Recognition of SsgB by a helical minibinder

The site on the sporulation-specific cell division protein SsgB mixes nonpolar side chains with acidic ones. A binder must cover the former, which gain from leaving water, without stripping the latter of water and leaving them unpartnered. Here a 75-residue minibinder approaches the site mainly with its second and third helices. All structures and binding effects are computed, and none is measured.

Target sequence: MRFRCTEWLIPSSHTLPGLIRPEFVQPSQGSKALSTVIEQPVEARLVAAAPRMPSIPATLHYDRSDPFAVRMTFPAPATLEGVEVCWTFARELLASGMEDSVGYGDVRVRPYGYDRTVLEFHAPEGTAVVHVRSGEVRKFLQLTTELVPVGLEHLQVDLDHDLEELMRGTC

Starting binder: NEEEKLFEAMKKAFEKLKAMIEKGKLDKEEVREIIKEMLEIIKISAEESGPNGGFFTQYFVEVLNELKKYKKKKQ

Here is the predicted structure of the unmutated complex.
């Protein structure tokens, strides 16, 4: 039996998946790897009811100090609130989602065709569905795996330090 | 079976943390023990099986997200 991590799912019926503005484009982005951080620009195509799927310049992030997680960010000009939107979810969820439909909570991932990966983001305001090129996701995951191998993430965790930072104070 | 036991243990650990957050009482040592248990489950899953590791790591990531949200509220 499998279970879902869904106990904080959205109760509101006001569903507006428009946290992301169409038509925002940032030129001149490339892959970036630092000693502890990897950033991969991706073209996110927002799925709407209409036949158009606007392209939004998003970024995938990985930091070895948070070795189980990846983040996907949508820039402030592309969001309805005018602030950066960030979703944090498991690296292994993203990797598994390239082969099978996974996730039962706020973030769900599945393959689409031969060259697309679909991500669903569920928030109180509604659900956003984006398509990204699987090649860009695969490149990102390869870079993160070279930094911290799958199955060895736990070796990057300093539990006493991480708990002190999480529970002690601001910033 | 063994996989089912790991799922139940992970779910219980997550629910325990959420209950502590809802009551507004986070005890550092209890949180430490919950996180240690979740990391052990992840380690066991990685050593014994393959495809379900993403499910356990997603619970862990969500625990950390809940702790970060709690910290911001206390500011």

Each variant is built on, and compared with, the best design so far, called the incumbent. Edited positions always belong to the binder.

1. With methionine in place of Lys11, valine in place of Lys18 and phenylalanine in place of Ile35, the binder is predicted to bind far less readily. Positions 11 and 18 have no steady target contact before or after. In helix 2, Phe35 extends the isoleucine's contact with target Leu159 to Leu163 and Leu166, but the binder shifts and its Thr57 loses a hydrogen bond to target Glu92. The larger ring may displace the helices, though no edit is isolated.

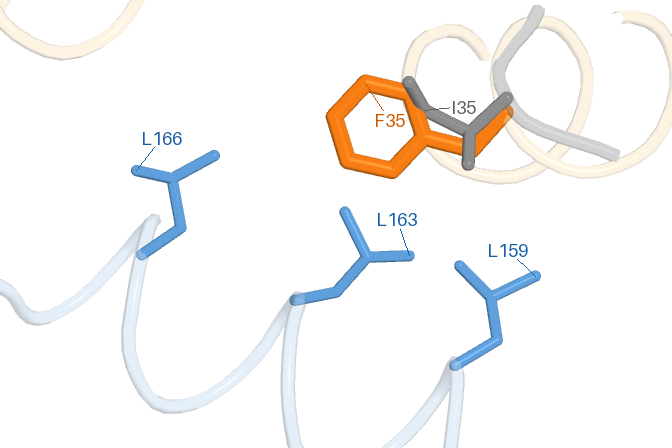
Phenylalanine (orange) in place of Ile35 (gray), with target Leu159, Leu163 and Leu166 (blue). The close-ups each come from a single predicted structure, whose polar contacts are dashed; the text follows the consensus of the predictions, so the two can differ.

2. Lysine in place of Leu64 is predicted to enhance affinity. The leucine, in helix 3, only grazes target Asp66. The lysine forms salt bridges with target Asp66 and Asp162 and lies against Leu166, while the binder settles into a new position. Lysine probably suits this spot because it offers a charged tip to the acids and a hydrocarbon stem to the leucine. This variant becomes the incumbent.

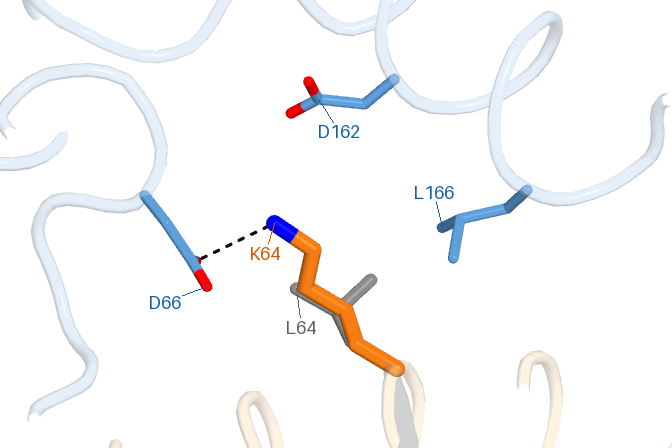
Lysine in place of Leu64, with target Asp66, Asp162 and Leu166.

3. With valine in place of Lys43, predicted binding comes out about equal to the incumbent's. The lysine, in helix 2, has no steady partner, whereas valine rests against target His154 in a shifted complex. This small added contact apparently buys little, and Lys43 stays.

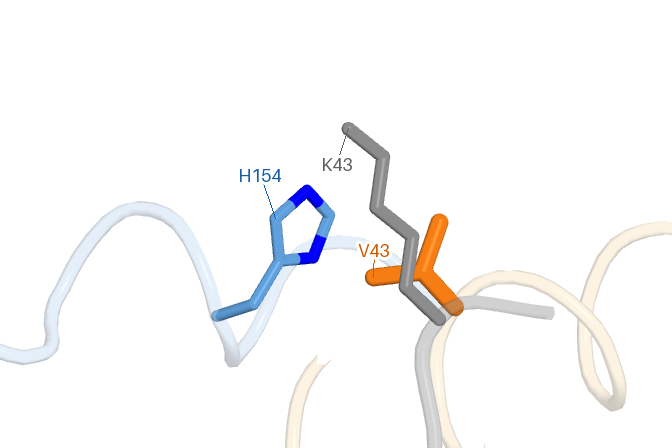
Valine in place of Lys43, with target His154.

4. Given glutamate in place of Lys11, binding is expected to diminish. Neither side chain makes steady target contact from helix 1, yet the binder moves and its Thr57 again loses the hydrogen bond to target Glu92. Local contacts do not explain the result; removing a positive charge might matter indirectly near an acidic site. Lys11 is kept.

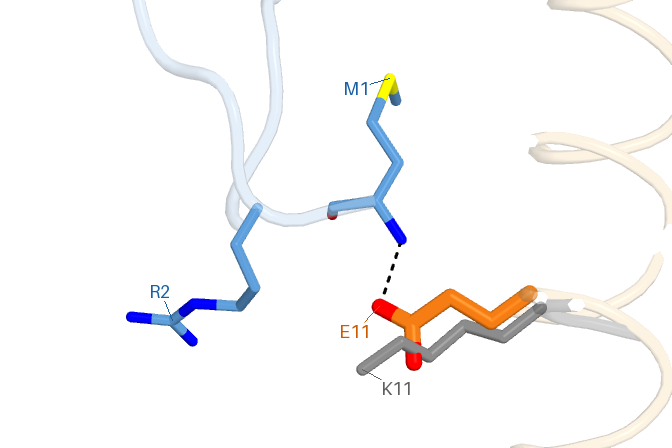
Glutamate in place of Lys11, with target Met1 and Arg2.

5. Carrying phenylalanine in place of Tyr59, methionine in place of Leu67 and valine in place of Lys68, the binder is predicted to bind less readily. All three lie in helix 3. Phe59 gives up the tyrosine's contact with target Tyr104. Met67 preserves packing against target Leu166, but the short Val68 scarcely reaches that residue, which the lysine covered. Either loss could contribute, and the incumbent stands.

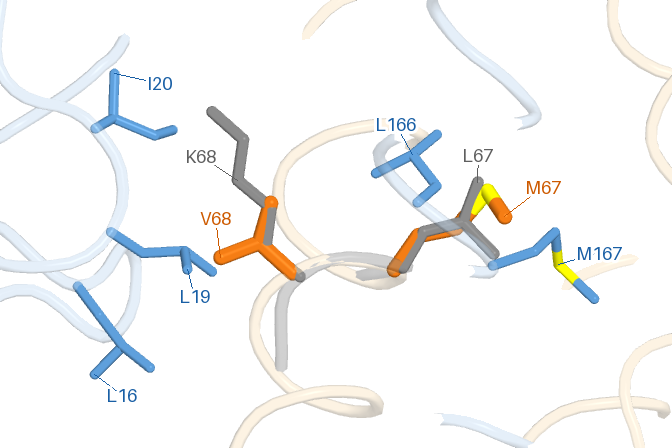
Valine in place of Lys68 and methionine in place of Leu67, with target residues including Leu166 and Met167.

6. Isoleucine in place of Tyr59 is an affinity-reducing edit in the prediction. The contact with target Tyr104 disappears and the binder shifts. Since phenylalanine also fails to hold that contact, tyrosine's reach or hydroxyl may matter in this incumbent more than nonpolar character alone. Tyr59 remains.

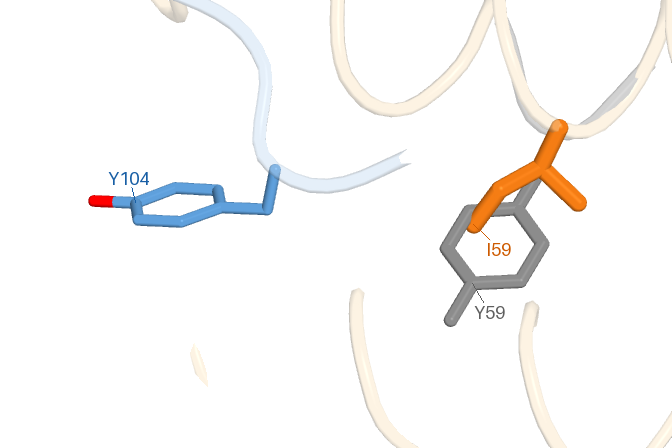
Isoleucine in place of Tyr59, with target Tyr104.

7. With leucine in place of Gly53, alanine in place of Gly54 and tyrosine in place of Phe60, computed binding comes out stronger. The glycines of helix 3 only skim the target around Glu92, Leu93 and Ser96; both replacements pack against Glu92. Tyr60 keeps the phenylalanine's contact with target Phe68. Fuller packing and a stiffer helix are plausible causes, although the credit cannot be divided. Binder Thr57 loses its hydrogen bond to Glu92 here too, so that bond appears dispensable. All three edits enter the incumbent.

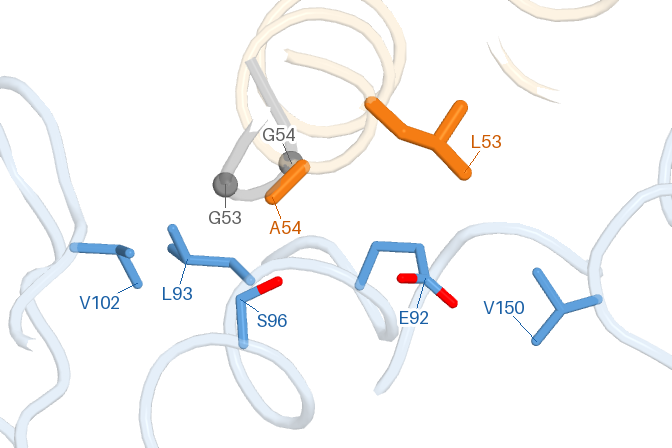
Alanine in place of Gly54 and leucine in place of Gly53, with target residues including Glu92, Leu93 and Ser96.

8. Given glutamate in place of Ala46, isoleucine in place of Tyr59 and tyrosine in place of Lys71, expected binding is essentially unaltered. Glu46, in helix 2, gains a hydrogen bond to the backbone of target Gly151 but approaches the like charge of Glu153. Tyr71, in helix 3, trades a hydrogen bond to the backbone of target Glu165 and contact with Thr170 for packing against Leu166 and Met167. Tyr59 has no steady contact in this incumbent, so isoleucine may now cost less. Gains and losses seem to cancel, and nothing is carried forward.

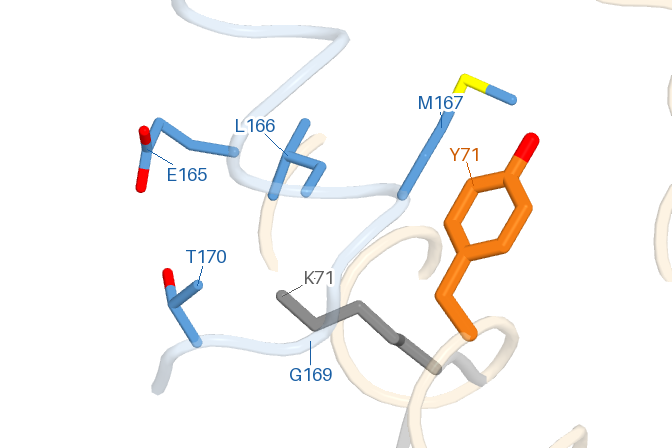
Tyrosine in place of Lys71, with target Glu165, Leu166, Met167, Gly169 and Thr170.

9. With tryptophan in place of Lys36, alanine in place of Val61 and threonine in place of Leu67, the binder is predicted to bind much less readily. Trp36 still meets target Leu159, and Thr67 still meets Leu166. Val61, however, sits in helix 3 amid target Phe68, Ala69, Thr88, Phe89 and Ala90, of which alanine only brushes Ala69. Emptying this largely nonpolar hollow is the likeliest cause, though it is not tested alone. The incumbent is retained.

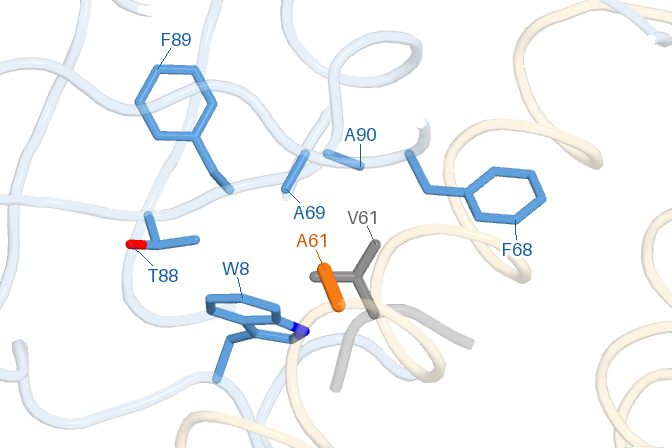
Alanine in place of Val61, with target residues including Phe68, Ala69, Thr88, Phe89 and Ala90.

10. Together, arginine in place of Lys28, tyrosine in place of Leu53 and glutamine in place of Phe55 enhance predicted affinity. Arg28, in helix 2, preserves a salt bridge with target Glu164 and packing against Met167, while Gln55 largely relinquishes target Tyr104. Where Leu53 meets only target Glu92, Tyr53 also lies along Val150, Gly151 and Glu153, hydrogen bonding to Glu153 and the Gly151 backbone. A broad ring with a polar tip plausibly suits this loop and its acidic neighbor, but the gain belongs to the set. This variant becomes the incumbent.

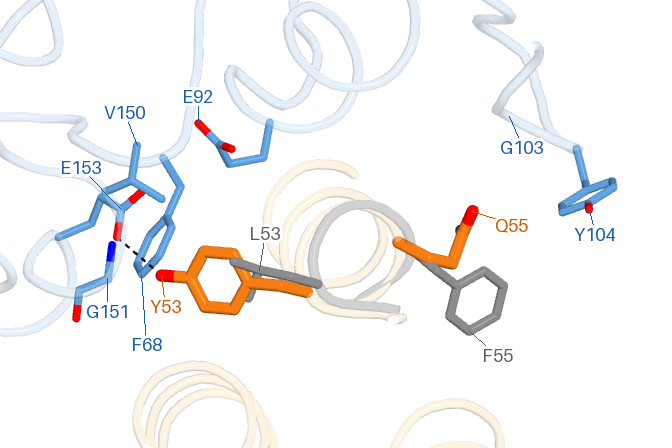
Tyrosine in place of Leu53 and glutamine in place of Phe55, with target residues including Glu92, Tyr104, Val150, Gly151 and Glu153.

11. With lysine in place of Tyr53, glycine in place of Ala54 and arginine in place of Lys71, modelled binding comes out far weaker. Lys53 loses the tyrosine's hydrogen bonds and, like Gly54, only grazes target Glu92. Arg71 keeps the lysine's contacts but comes near the like-charged target Arg168. Binder Lys43 and Ala46 also lose hold of the target. A positive charge at 53 seems a poor substitute for the ring, even beside two glutamates. None of the edits is kept.

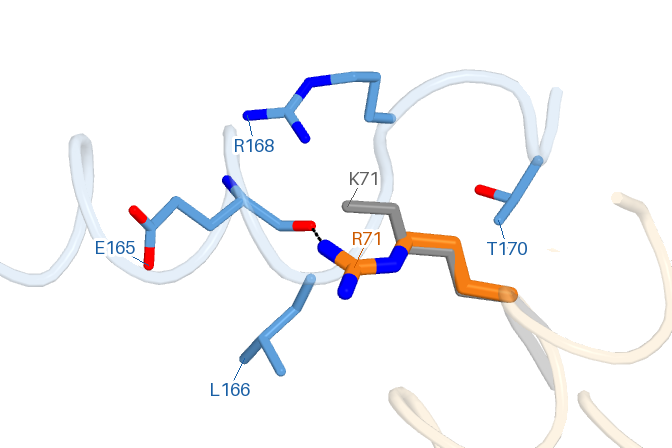
Arginine in place of Lys71, with target Glu165, Leu166, Arg168 and Thr170.

12. Given threonine in place of Tyr53, asparagine in place of Gln55 and arginine in place of Tyr60, binding is expected to diminish sharply. Thr53 has a hydroxyl but apparently lacks the length to reach target Gly151 and Glu153. Asn55 gains contact with target Tyr104 and a hydrogen bond to the Gly103 backbone. Arg60 still lies against target Phe68, but binder Ile42 no longer does. The loss of either aromatic ring may outweigh these gains, and the incumbent stands.

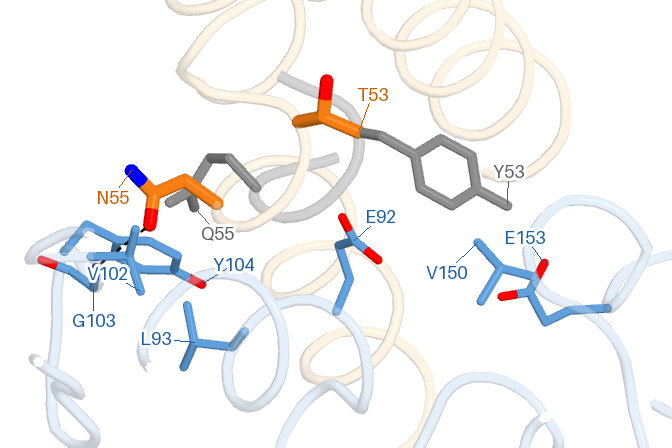
Threonine in place of Tyr53 and asparagine in place of Gln55, with target residues including Glu92, Gly103, Tyr104 and Glu153.

13. Bearing serine in place of Lys36, the binder is predicted to bind about as before. Both side chains make only glancing contact with target Leu159, so this helix 2 position probably contributes little. Lys36 stays.

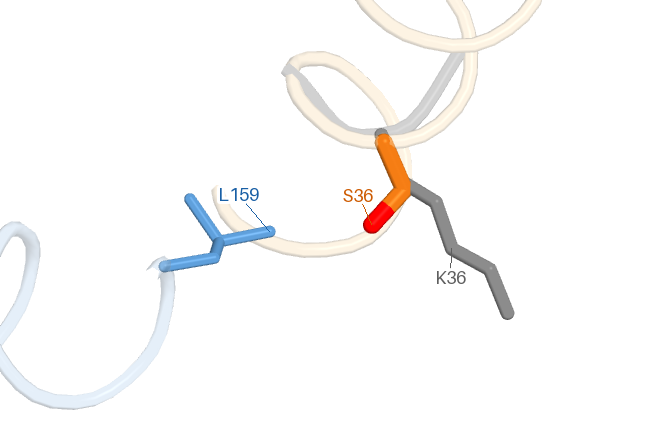
Serine in place of Lys36, with target Leu159.

14. Asparagine in place of Glu62 is roughly affinity-neutral in the prediction. The glutamate, in helix 3, has no steady partner, and asparagine merely brushes target Tyr104, while binder Gln58 loses contact with target Leu93. Removing this peripheral charge brings no evident benefit, and Glu62 is kept.

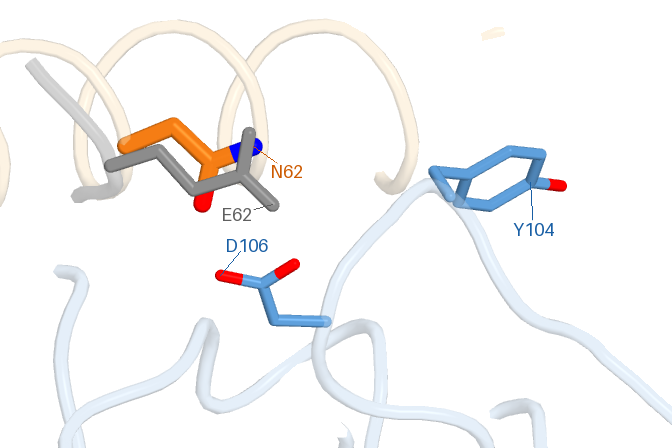
Asparagine in place of Glu62, with target Tyr104 and Asp106.

15. With leucine in place of Tyr53, lysine in place of Thr57 and tyrosine in place of Lys71, computed binding comes out much weaker. Lys57, in helix 3, keeps contact with target Phe68 and adds salt bridges to Glu92 and Glu153. Yet the binder shifts, Leu53 has no steady contact, and Tyr71 makes the same exchange as in variant 8. The new ion pairs apparently cannot repay what is lost, most likely at position 53. The incumbent remains.

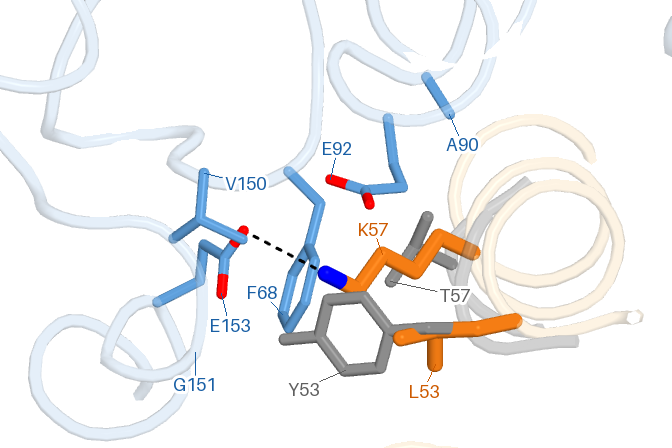
Lysine in place of Thr57 and leucine in place of Tyr53, with target residues including Phe68, Glu92, Gly151 and Glu153.

16. Given phenylalanine in place of Gln58, tryptophan in place of Tyr70 and glutamate in place of Lys74, all in helix 3, expected binding is about unchanged. Phe58 gives up packing and a backbone hydrogen bond at target Ala90, keeps Leu93 and gains Tyr104. Trp70 meets target Thr170 as the tyrosine does, and position 74 stays out of steady contact. Nonpolar contact may roughly offset the lost bond. The edits are not adopted.

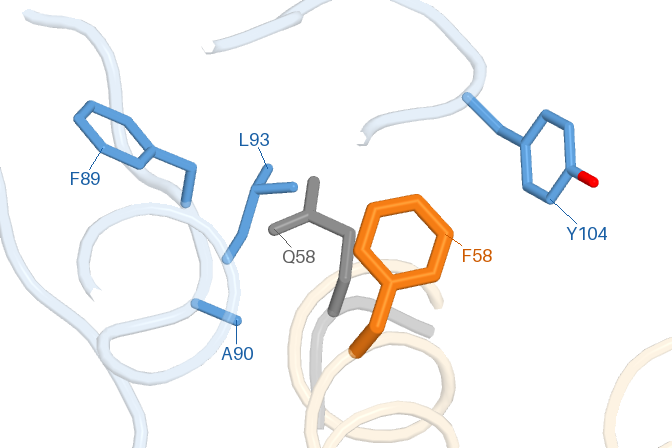
Phenylalanine in place of Gln58, with target Phe89, Ala90, Leu93 and Tyr104.

17. With methionine in place of Arg28, proline in place of Ile42 and arginine in place of Tyr60, the binder is predicted to bind far less readily. Met28 keeps target Met167 but cannot form the salt bridge to Glu164. Pro42 nearly loses target Phe68 and, lacking an amide hydrogen, may distort helix 2. Arg60 pairs with target Asp162 as binder Lys64 loses that partner, which suggests competition. Any of these could contribute, and the incumbent is retained.

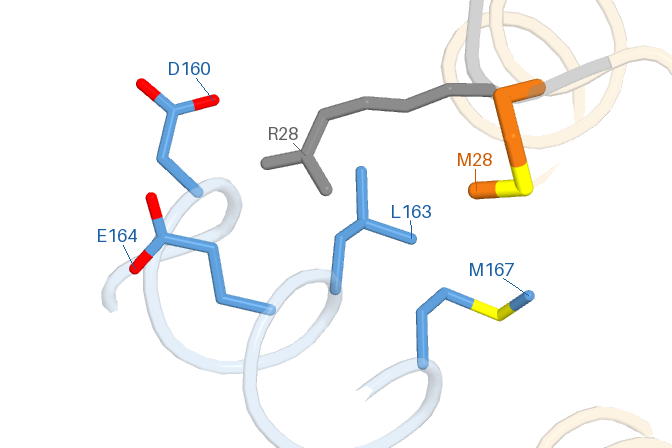
Methionine in place of Arg28, with target Asp160, Leu163, Glu164 and Met167.

The best design overall is variant 10, which carries Arg28, Tyr53, Ala54, Gln55, Tyr60 and Lys64. It is predicted to bind far better than the starting binder, and its interface is modelled with confidence.

Final binder: NEEEKLFEAMKKAFEKLKAMIEKGKLDREEVREIIKEMLEIIKISAEESGPNYAQFTQYYVEVKNELKKYKKKKQ

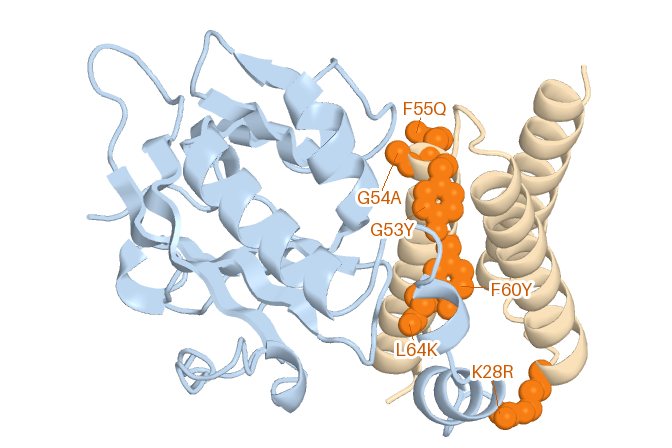
The final complex, with the target pale blue, the binder pale orange and side chains that differ from the start as orange spheres.

The predictions favor a well-filled nonpolar center. Binder Val61 occupies the hollow beside target Phe68, while binder Leu39, Ile42, Thr57 and Tyr60 surround that ring. Binder Val31, Ile35 and Leu67 cover target Met167, Leu159 and Leu166, respectively.

Around this center, they favor side chains that both pack and make polar bonds. Lysine at 64, between target Asp66 and Asp162, is the one gain isolated by a single edit. Binder Arg28 and Arg32 pair with target Glu164 and Asp160, and binder Gln58, Asn65 and Lys71 bond to the target backbone. Tyrosine is preferred at 53, beside alanine at 54: every variant that removes it has much weaker predicted binding, though always with other edits present.

The predictions discourage replacing Lys11 and, on evidence from combined edits, shrinking Val61, enlarging Ile35, or placing proline at 42 or arginine at 60. Positions 36, 43 and 62 tolerate the single edits tried. Added positive charge is not enough on this acidic surface; it appears to help where the surrounding packing survives.